# Shaping a minibinder along a strand edge of a Leptospira histidine kinase

An arginine stands out at this site on a histidine kinase from Leptospira. It sits in a loop just before an exposed strand, offering a binder both a positively charged side chain and a backbone free to form hydrogen bonds. We follow a 71-residue minibinder through rounds of substitution against this surface. All structures and binding effects described here are predicted by computation, and none has been measured.

Target sequence, possibly a single domain of the kinase: MYVKQILAKKDRKLLSVEPDTSVMDAVKFMTKYDIGSVMILGEGKLKGIFTERDVLHLSAELGLDFFKKSVSEVMSTTLTTMSPEDDVDELLSIMLKKRIRHMPILEDGLLIGIISIGDAVKAKIEKTEEENKNLKQYMYNENGFI

Starting binder: GWEMRPFRNAVIFRDPAGIIVLFNAPPENITVTRDGNAIIVIVRDPDDPSNDQTVILYYDEDGDAVVEDAN

Structure prediction before any mutation:
Amino acid sequence: MYVKQILAKKDRKLLSVEPDTSVMDAVKFMTKYDIGSVMILGEGKLKGIFTERDVLHLSAELGLDFFKKSVSEVMSTTLTTMSPEDDVDELLSIMLKKRIRHMPILEDGLLIGIISIGDAVKAKIEKTEEENKNLKQYMYNENGFI
Amino acid sequence: GWEMRPFRNAVIFRDPAGIIVLFNAPPENITVTRDGNAIIVIVRDPDDPSNDQTVILYYDEDGDAVVEDAN
């Protein structure tokens, strides 16, 4: 199963904010649309990610001044990204190993989707259940037991 | 207001307050219509019309940008 098959089932609309957007406005945006993370796009390019986890930790650390900063000052810029042509097993492996909860998917430098760890786990479960069903069918047809 | 920009295999709408809406579809599959102060964006799926998506971009009474699914 490829990453692009997961993306085909998702919303084609991607919501993001510009780098100079204030943290307060980004938080209002995330709350309004009930999203746990927002991608930061500058001039059509992925610049970073800002998450509800960042809000929790950085507001506690920095206090009220945090909300006056731009998202570019506080966002994560060391990004691991993947391709629509990558395999779901590799996707889940990387997300678990690097503790990534949201994976940006790029094609030719364009952000084309975001896959959550929940999406990746769901896809892995569905693949495993399909393989088990096919294996049971093969074993039944091959050996005649069940 | 909302600015529209085609970009490779996507169409990007940008609001002056810094909100960006990216539609991951080629421009030929996207229809944009104005209806008063609203922009109606229709994203067609040429392989399966049941996956067509309609999104409305407008400003509410407080002047805040709104992105609303219409399906």
């Amino acid at each position: 199963m490829y990453v692009k098959q997961i993306l085909a089932k998702k919303d084609r609309k991607l919501l993001s904010v510009e780098p100079d957007t204030s943290v307060m406005d980004a938080v209002k945006f995330m709350t309004k649309y009930d999203i746990g993370s927002v991608m930061i796009l500058g001039e059509g390019k992925l610049k970073g990610i800002f998450t509800e986890r960042d809000v929790l930790h950085l507001s506690a650390e920095l206090g009220l001044d945090f909300f006056k900063k731009s998202v570019s000052e506080v966002m994560s810029t060391t990004l691991t990204t993947m391709s629509p042509e990558d395999d779901v097993d590799e996707l889940l492996s990387i997300m678990l190993k690097k503790r990534i909860r949201h994976m940006p998917i790029l094609e030719d430098g364009l952000l084309i989707g975001i896959i959550s760890i929940g999406d990746a786990v769901k896809a892995k479960i569905e693949k495993t259940e399909e393989e088990n069903k096919n294996l049971k069918q093969y074993m039944y047809n091959e050996n005649g037991f069940i | 207001g909302w600015e529209m920009r085609p970009f490779r295999n996507a169409v990007i709408f940008r609001d002056p307050a810094g909100i960006i809406v990216l539609f991951n579809a080629p421009p030929e599959n996207i229809t944009v219509t104005r209806d008063g102060n609203a922009i109606i964006v229709i994203v067609r799926d040429p392989d399966d019309p049941s996956n067509d998506q309609t999104v409305i971009l407008y400003y509410d009474e407080d002047g805040d940008a709104v992105v609303e699914d219409a399906n």

The arginine is the target's Arg12. The binder's third strand runs alongside it, forming backbone hydrogen bonds with the target's Arg12, Leu14, Ser16 and Glu18. Nearby lie the target's hydrophobic Leu41, Leu110, Leu111 and Ile112, and a helix bearing Phe29, Lys32 and Tyr33. Each round modifies the running best, initially the starting binder, and is judged against it.

## The flanks of the paired strand

Round 1 introduces A10G/V43L, and computed binding is essentially unchanged. The binder's Ala10, on its second strand, rests against the target's Leu110; glycine gives up that contact, while binder Arg8 picks it up. On the fifth strand, Leu43 lies against the target's Arg12 as valine does and adds a backbone hydrogen bond, but binder Asp45 loses its salt bridge to that arginine. Gains and losses may cancel, and the starting binder stays.

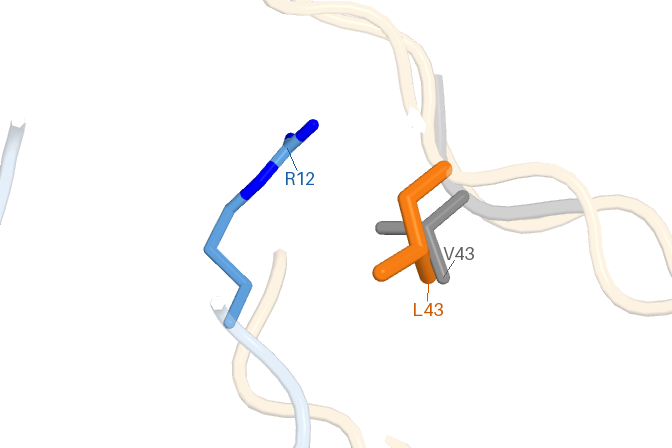
V43L beside the target's Arg12, with the old side chain gray, the new one orange and target residues blue. Here and below, any dashes link polar atoms that lie close in one sampled model; only those that persist from model to model count as bonds in the text.

In round 2, R14Y/V55A is predicted to bind much more weakly. The binder's Arg14, on the second strand, forms a salt bridge with the target's Glu18, and its Val55, on the sixth, sits against the target's Lys13. Tyrosine lacks the charge, and alanine offers less surface to the lysine's hydrocarbon stem. The variant has no reliably modelled placement, so the loss cannot be assigned to either change.

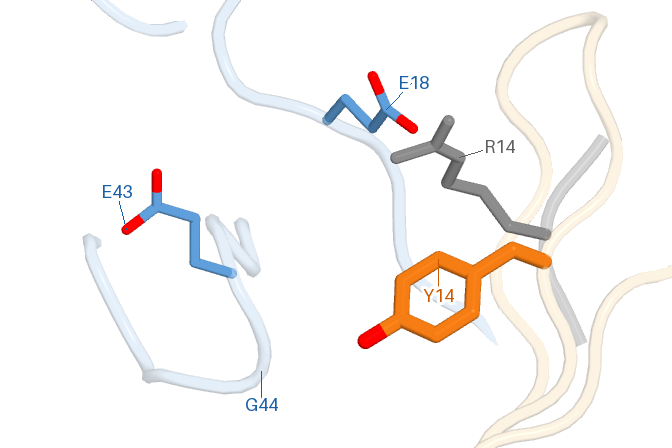
R14Y with the target's Glu18, Glu43 and Gly44.

Round 3 tests A10Y alone, which is computed to be unfavorable. A large ring replaces the methyl group that meets the target's Leu110, and the arrangement of the complex becomes uncertain. One possibility is that the ring lacks room among its present neighbors.

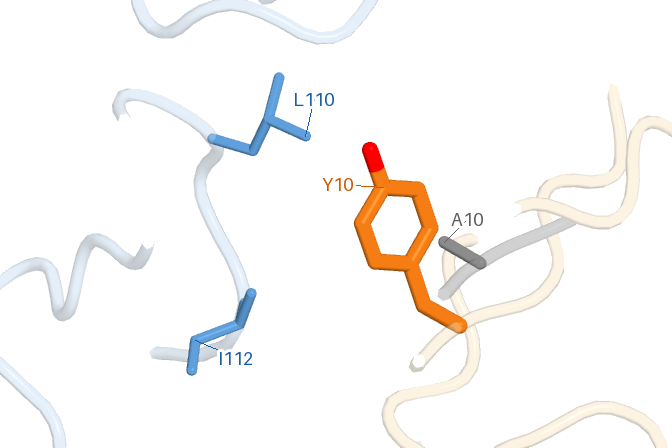
A10Y near the target's Leu110 and Ile112.

With R14I in round 4, computed binding holds about level. Isoleucine still touches the target's Glu18 but cannot form the salt bridge. Elsewhere, binder Ile20 gains contact with the target's Val17, and binder Phe7 leaves the target's Leu110. The charge pair thus appears dispensable here, although removing it brings no advantage, and Arg14 remains.

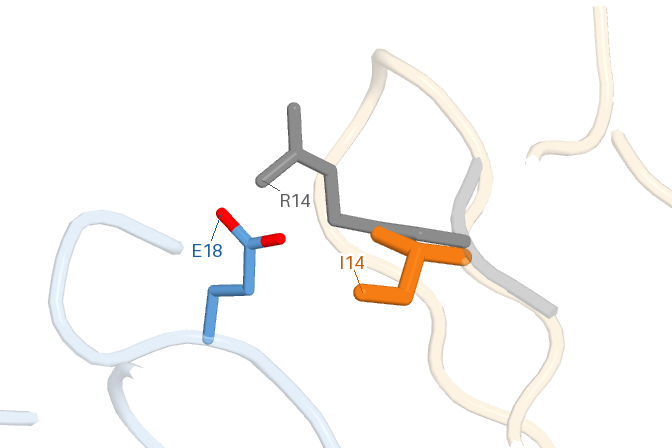
R14I next to the target's Glu18.

Round 5, V21I, makes no appreciable difference to predicted binding. On the paired strand, the binder's Val21 contacts the target's Lys13 and Leu15. Isoleucine retains only Leu15, while the neighboring binder Ile20 gains a backbone hydrogen bond to the target's Ser16. Either branched side chain seems acceptable, and the running best keeps valine.

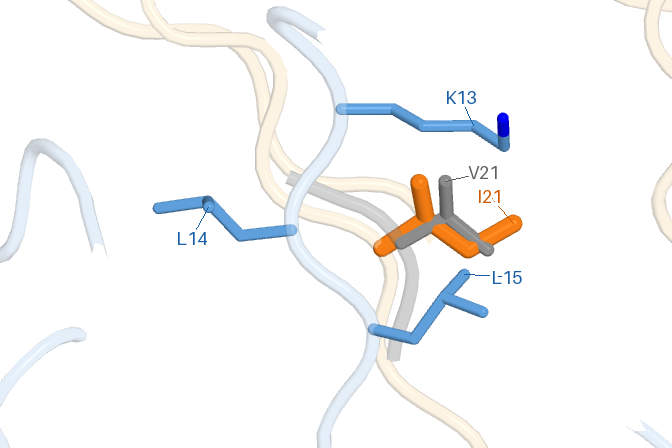
V21I with the target's Lys13, Leu14 and Leu15.

Round 6 combines V43Q/V55Y, and computed binding goes down. The two binder valines lie against the target's Arg12 and Lys13, respectively, whose long stems can pack with nonpolar groups despite their charged tips. A polar amide or a bulky ring may fit these stems less well, but the model yields no dependable complex in which to check this.

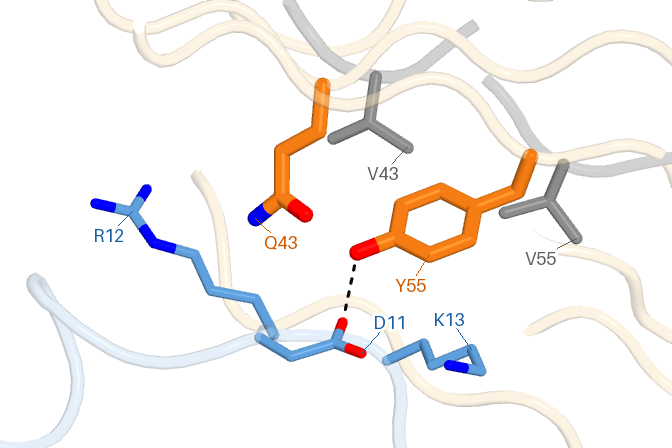
V43Q and V55Y with the target's Asp11, Arg12 and Lys13.

## The paired strand and the leucine-rich patch

In round 7, I19L/N24I is predicted to bind more tightly. Binder Leu19 preserves the isoleucine's contact with the target's Phe29. At the other end of the strand, binder Asn24 touches the target's Ile112 and hydrogen-bonds to its backbone. Ile24 sacrifices that bond, but keeps the Ile112 contact and the backbone pairing with Arg12, and also reaches the target's Leu14. Binder Phe7 loses contact with the target's Leu110. Filling a hydrophobic spot with a hydrophobic side chain is a plausible source of the gain, though neither substitution is tested alone. Both enter the running best.

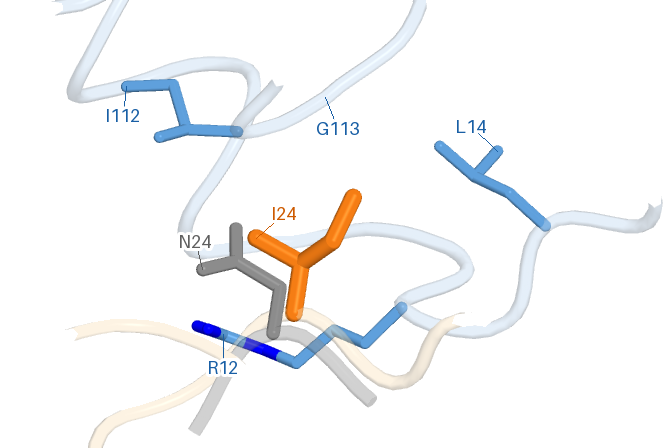
N24I among the target's Arg12, Leu14, Ile112 and Gly113.

Round 8 brings A10Y/I20V/L22I, and computed binding goes up. Binder Ala10 has no persistent contact in the running best, whereas Tyr10 lies against the target's Leu41, Gly44 and Leu111 and hydrogen-bonds to the Leu111 backbone. The shorter binder Val20 withdraws from Leu41 while staying on the target's Ser16, Val17 and Glu18. Binder Ile22 keeps Leu41 but no longer packs against Leu14, and both strand residues retain their backbone pairing.

The contrast with round 3 suggests that tyrosine depends on its surroundings. The reshaped strand may make room for the ring, although the round 7 substitutions are also present and the contributions cannot be separated. All three changes are carried forward.

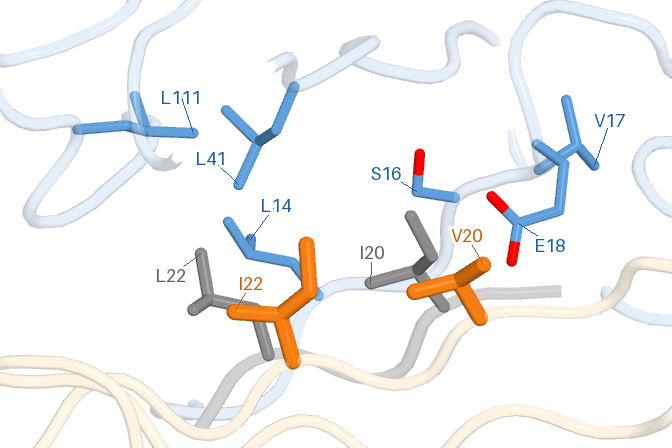
I20V and L22I with the target's Leu14, Ser16, Val17, Glu18, Leu41 and Leu111.

## The loops and the ends of the strand

For N9L/N51S in round 9, computed binding falls sharply. Both binder asparagines occupy loops at the rim, Asn9 grazing the target's Leu110 and Ile112, and Asn51 its Ala8 and Arg12. Such faint contacts do not explain the loss, and the variant cannot be placed with confidence. Asparagine often supports turns, so the binder's own shape may be affected.

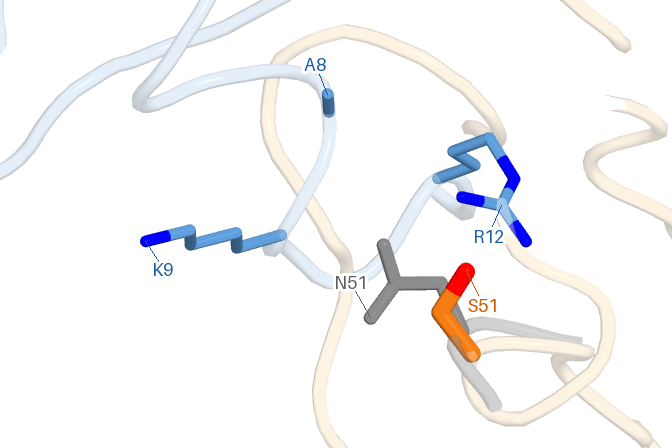
N51S laid onto the earlier design's pose, near the target's Ala8, Lys9 and Arg12.

Round 10's G18Y/V43Y is computed to be strongly unfavorable. Binder Gly18 pairs through its backbone with the target's Glu18, and binder Val43 rests on the target's Arg12. Glycine permits backbone angles that tyrosine disfavors, and position 43, which tolerates leucine in round 1, may not accommodate a ring. Either could explain why no clear binding mode emerges.

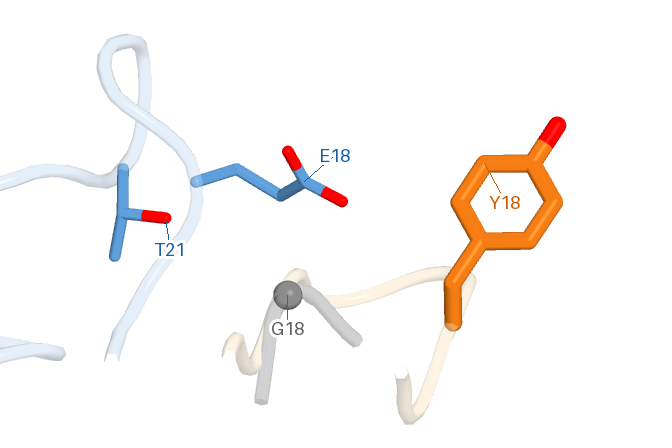
G18Y laid onto the earlier design's pose, beside the target's Glu18 and Thr21.

Round 11 makes the single substitution F7W, and the variant is predicted to bind more weakly. The binder's loop residue Phe7 now lies on the target's Glu43 and Gly44. Tryptophan keeps Gly44 but exchanges Glu43 for Leu110. Despite that new hydrophobic partner, the larger ring seems to suit the target's loop less well, so phenylalanine stays.

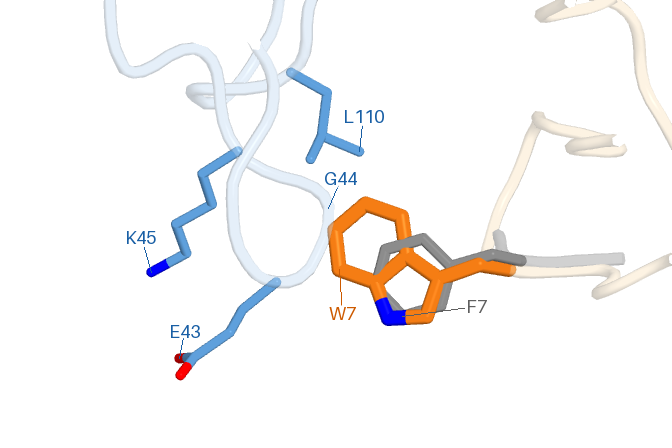
F7W with the target's Glu43, Gly44, Lys45 and Leu110.

In round 12, I42T raises computed binding. Neither isoleucine nor threonine at this position on the binder's fifth strand makes lasting contact with the target, so the interface offers no direct explanation. Threonine is more polar and still well suited to a strand, and may act through the binder's fold. It joins the running best.

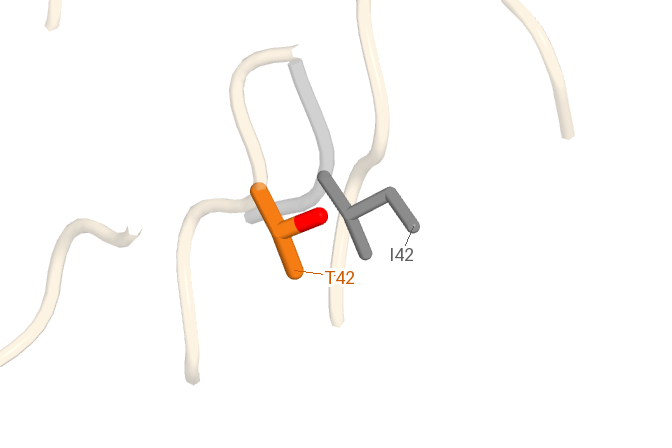
I42T, with no target residue close enough to be drawn.

## The core of the interface and its periphery

Round 13 applies V20Y/F23Y, and computed binding drops steeply. Binder Val20 fits against the target's Ser16, Val17 and Glu18, while binder Phe23 covers its Lys13. The first substitution adds considerable bulk where the backbones meet, and the second adds a hydroxyl. Crowding at position 20 is a reasonable guess, but there is no trustworthy structure to confirm it.

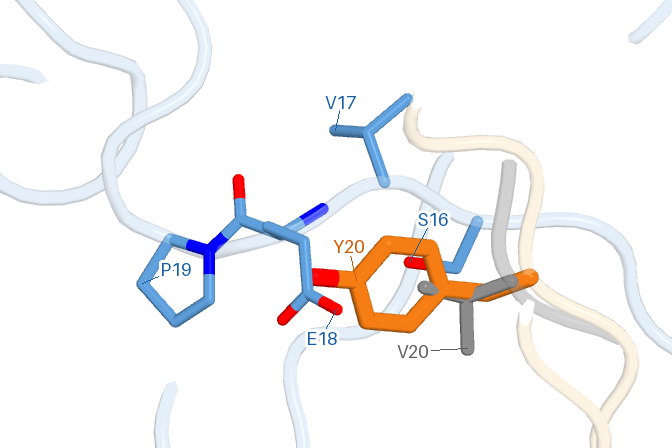
V20Y laid onto the earlier design's pose, with the target's Ser16, Val17, Glu18 and Pro19.

I22F/I24F, in round 14, is predicted to bind far more weakly. Both rings preserve the backbone pairing and touch more of the target than the isoleucines do. Binder Phe22 adds Leu14 and Leu111 to its Leu41 contact, and binder Phe24 adds packing on Arg12 and Gly113. Binder Val20 also gains a backbone hydrogen bond to the target's Ser16. However, binder Tyr10 loses the target's Leu41 and Leu111, including its hydrogen bond. The rings appear to compete with the tyrosine for one patch, so broader contact by individual residues need not mean a better fit.

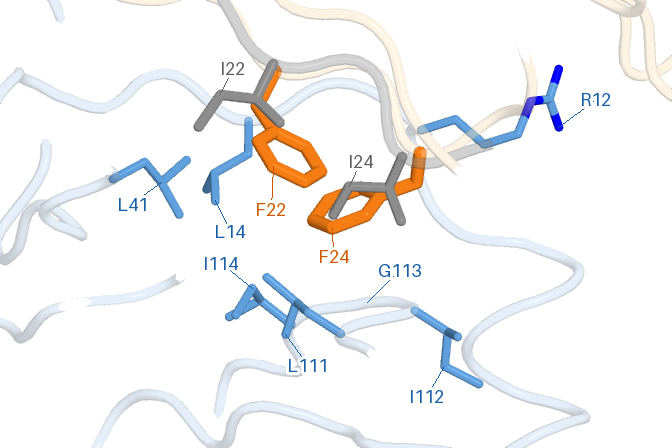
I22F and I24F with the target's Arg12, Leu14, Leu41, Leu111, Ile112, Gly113 and Ile114.

Round 15 introduces P16D/N37D, which is computed to be favorable. Both positions are in binder loops and have no sustained contact with the target before or after. Altered loop conformation or added negative charge might matter, but the contacts do not account for the gain. The running best takes both aspartates.

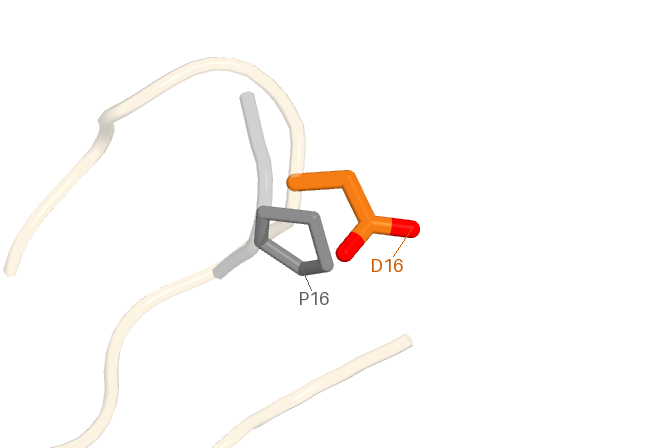
P16D, which has no target residue near enough to be drawn.

With I24V/Q53D/V55A in round 16, computed binding goes down heavily. Valine shortens the binder side chain that meets the target's Leu14, Leu111 and Ile112, and alanine trims the one against its Lys13. Binder Gln53 hydrogen-bonds to the target's Asp11 and the Arg12 backbone, so aspartate there would bring like charges together. No convincing complex is obtained, and any of these changes could contribute. V55A is also part of the large loss in round 2, but is never isolated.

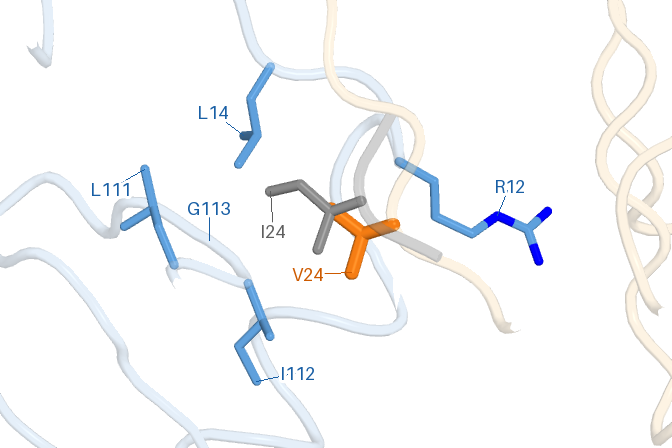
I24V with the target's Arg12, Leu14, Leu111, Ile112 and Gly113.

Round 17 combines F7N/L19I/D69R and is predicted to bind much more weakly. Asparagine removes the binder's ring from the target's Glu43 and Gly44, while isoleucine restores the starting residue at binder position 19, now against the target's Tyr33. Binder Asp69, on the seventh strand, lies near the target's Asp11 but forms a salt bridge with Lys13. Arginine could relieve one repulsion only to create another. With the variant's placement unresolved, the cause remains open.

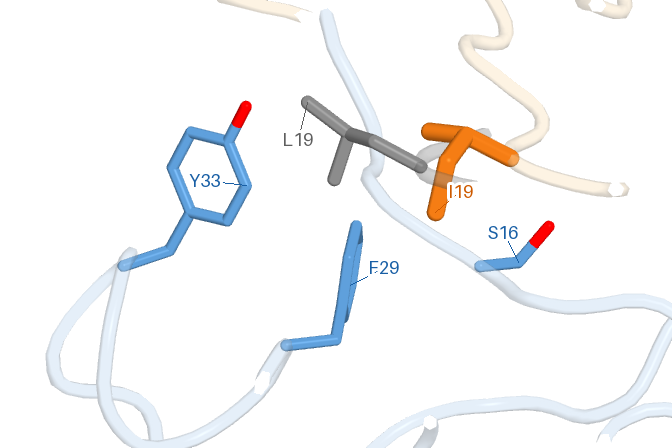
L19I with the target's Ser16, Phe29 and Tyr33.

Round 18 tries F7W on the current running best, and it proves strongly unfavorable in the computation. Binder Phe7 again starts against the target's Glu43 and Gly44, but this time the tryptophan variant finds no well-defined position. Together with round 11, this suggests that the larger ring is poorly matched to this edge.

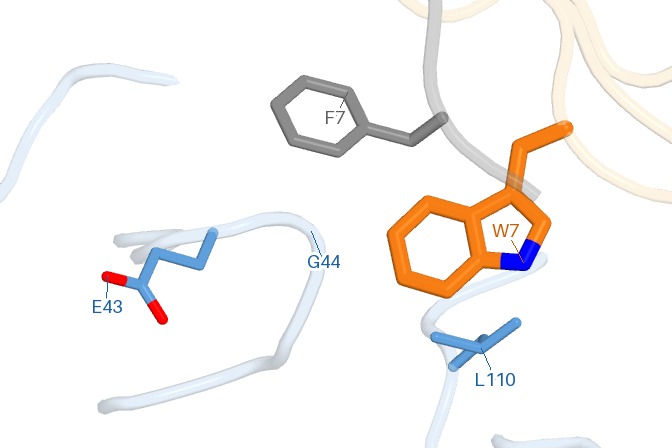
F7W beside the target's Glu43, Gly44 and Leu110.

## The assembled interface

The best design overall comes from round 15 and carries A10Y/P16D/I19L/I20V/L22I/N24I/N37D/I42T. It is predicted to bind far more tightly than the starting binder, and its interface is modelled with confidence.

Final binder: GWEMRPFRNYVIFRDDAGLVVIFIAPPENITVTRDGDAIIVTVRDPDDPSNDQTVILYYDEDGDAVVEDAN

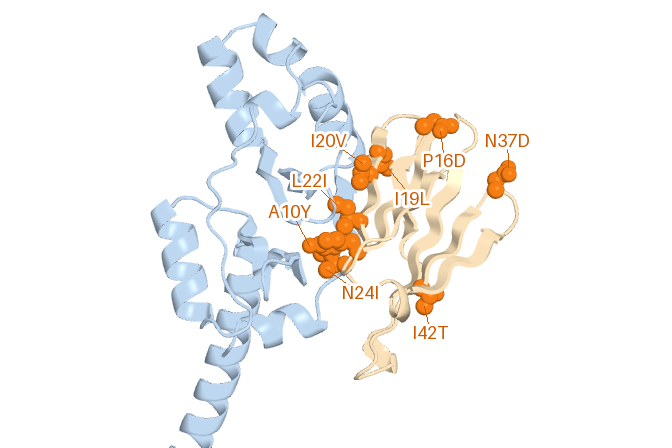
The whole final complex, with the target pale blue, the binder pale orange and side chains that differ from the start as orange spheres.

The predictions favor a binder strand that pairs with the target's Arg12, Leu14 and Ser16 through its backbone and carries moderately sized aliphatic side chains at positions 20, 22 and 24. In that setting, binder Tyr10 can share the target's patch of Leu41 and Leu111 and hydrogen-bond to the backbone at Gly44 and Leu111. Binder Phe7 is preferred over tryptophan beside the target's Glu43 and Gly44, and binder Leu19 supplies a nonpolar contact with the target's Tyr33.

Around the target's charged residues, the favored design places nonpolar groups on the stems, with binder Val43 on Arg12 and binder Val21, Phe23 and Val55 on Lys13. The binder's Asp45, Asp64 and Asp69 pair with the target's Arg12, Lys32 and Lys13, respectively, and its neutral Gln53 meets the target's Asp11. The salt bridge to the target's Glu18 appears optional, while binder Thr42 and the Asp16/Asp37 pair are favored without steady contact.

On evidence drawn mostly from combined substitutions, the predictions argue against new aromatic rings along the paired strand, against thinning the packing on the target's Lys13, and against disturbing the binder's Gly18 or its asparagines at 9 and 51. Above all, they favor side chains sized to fit together on the hydrophobic patch over the largest possible residue at each position.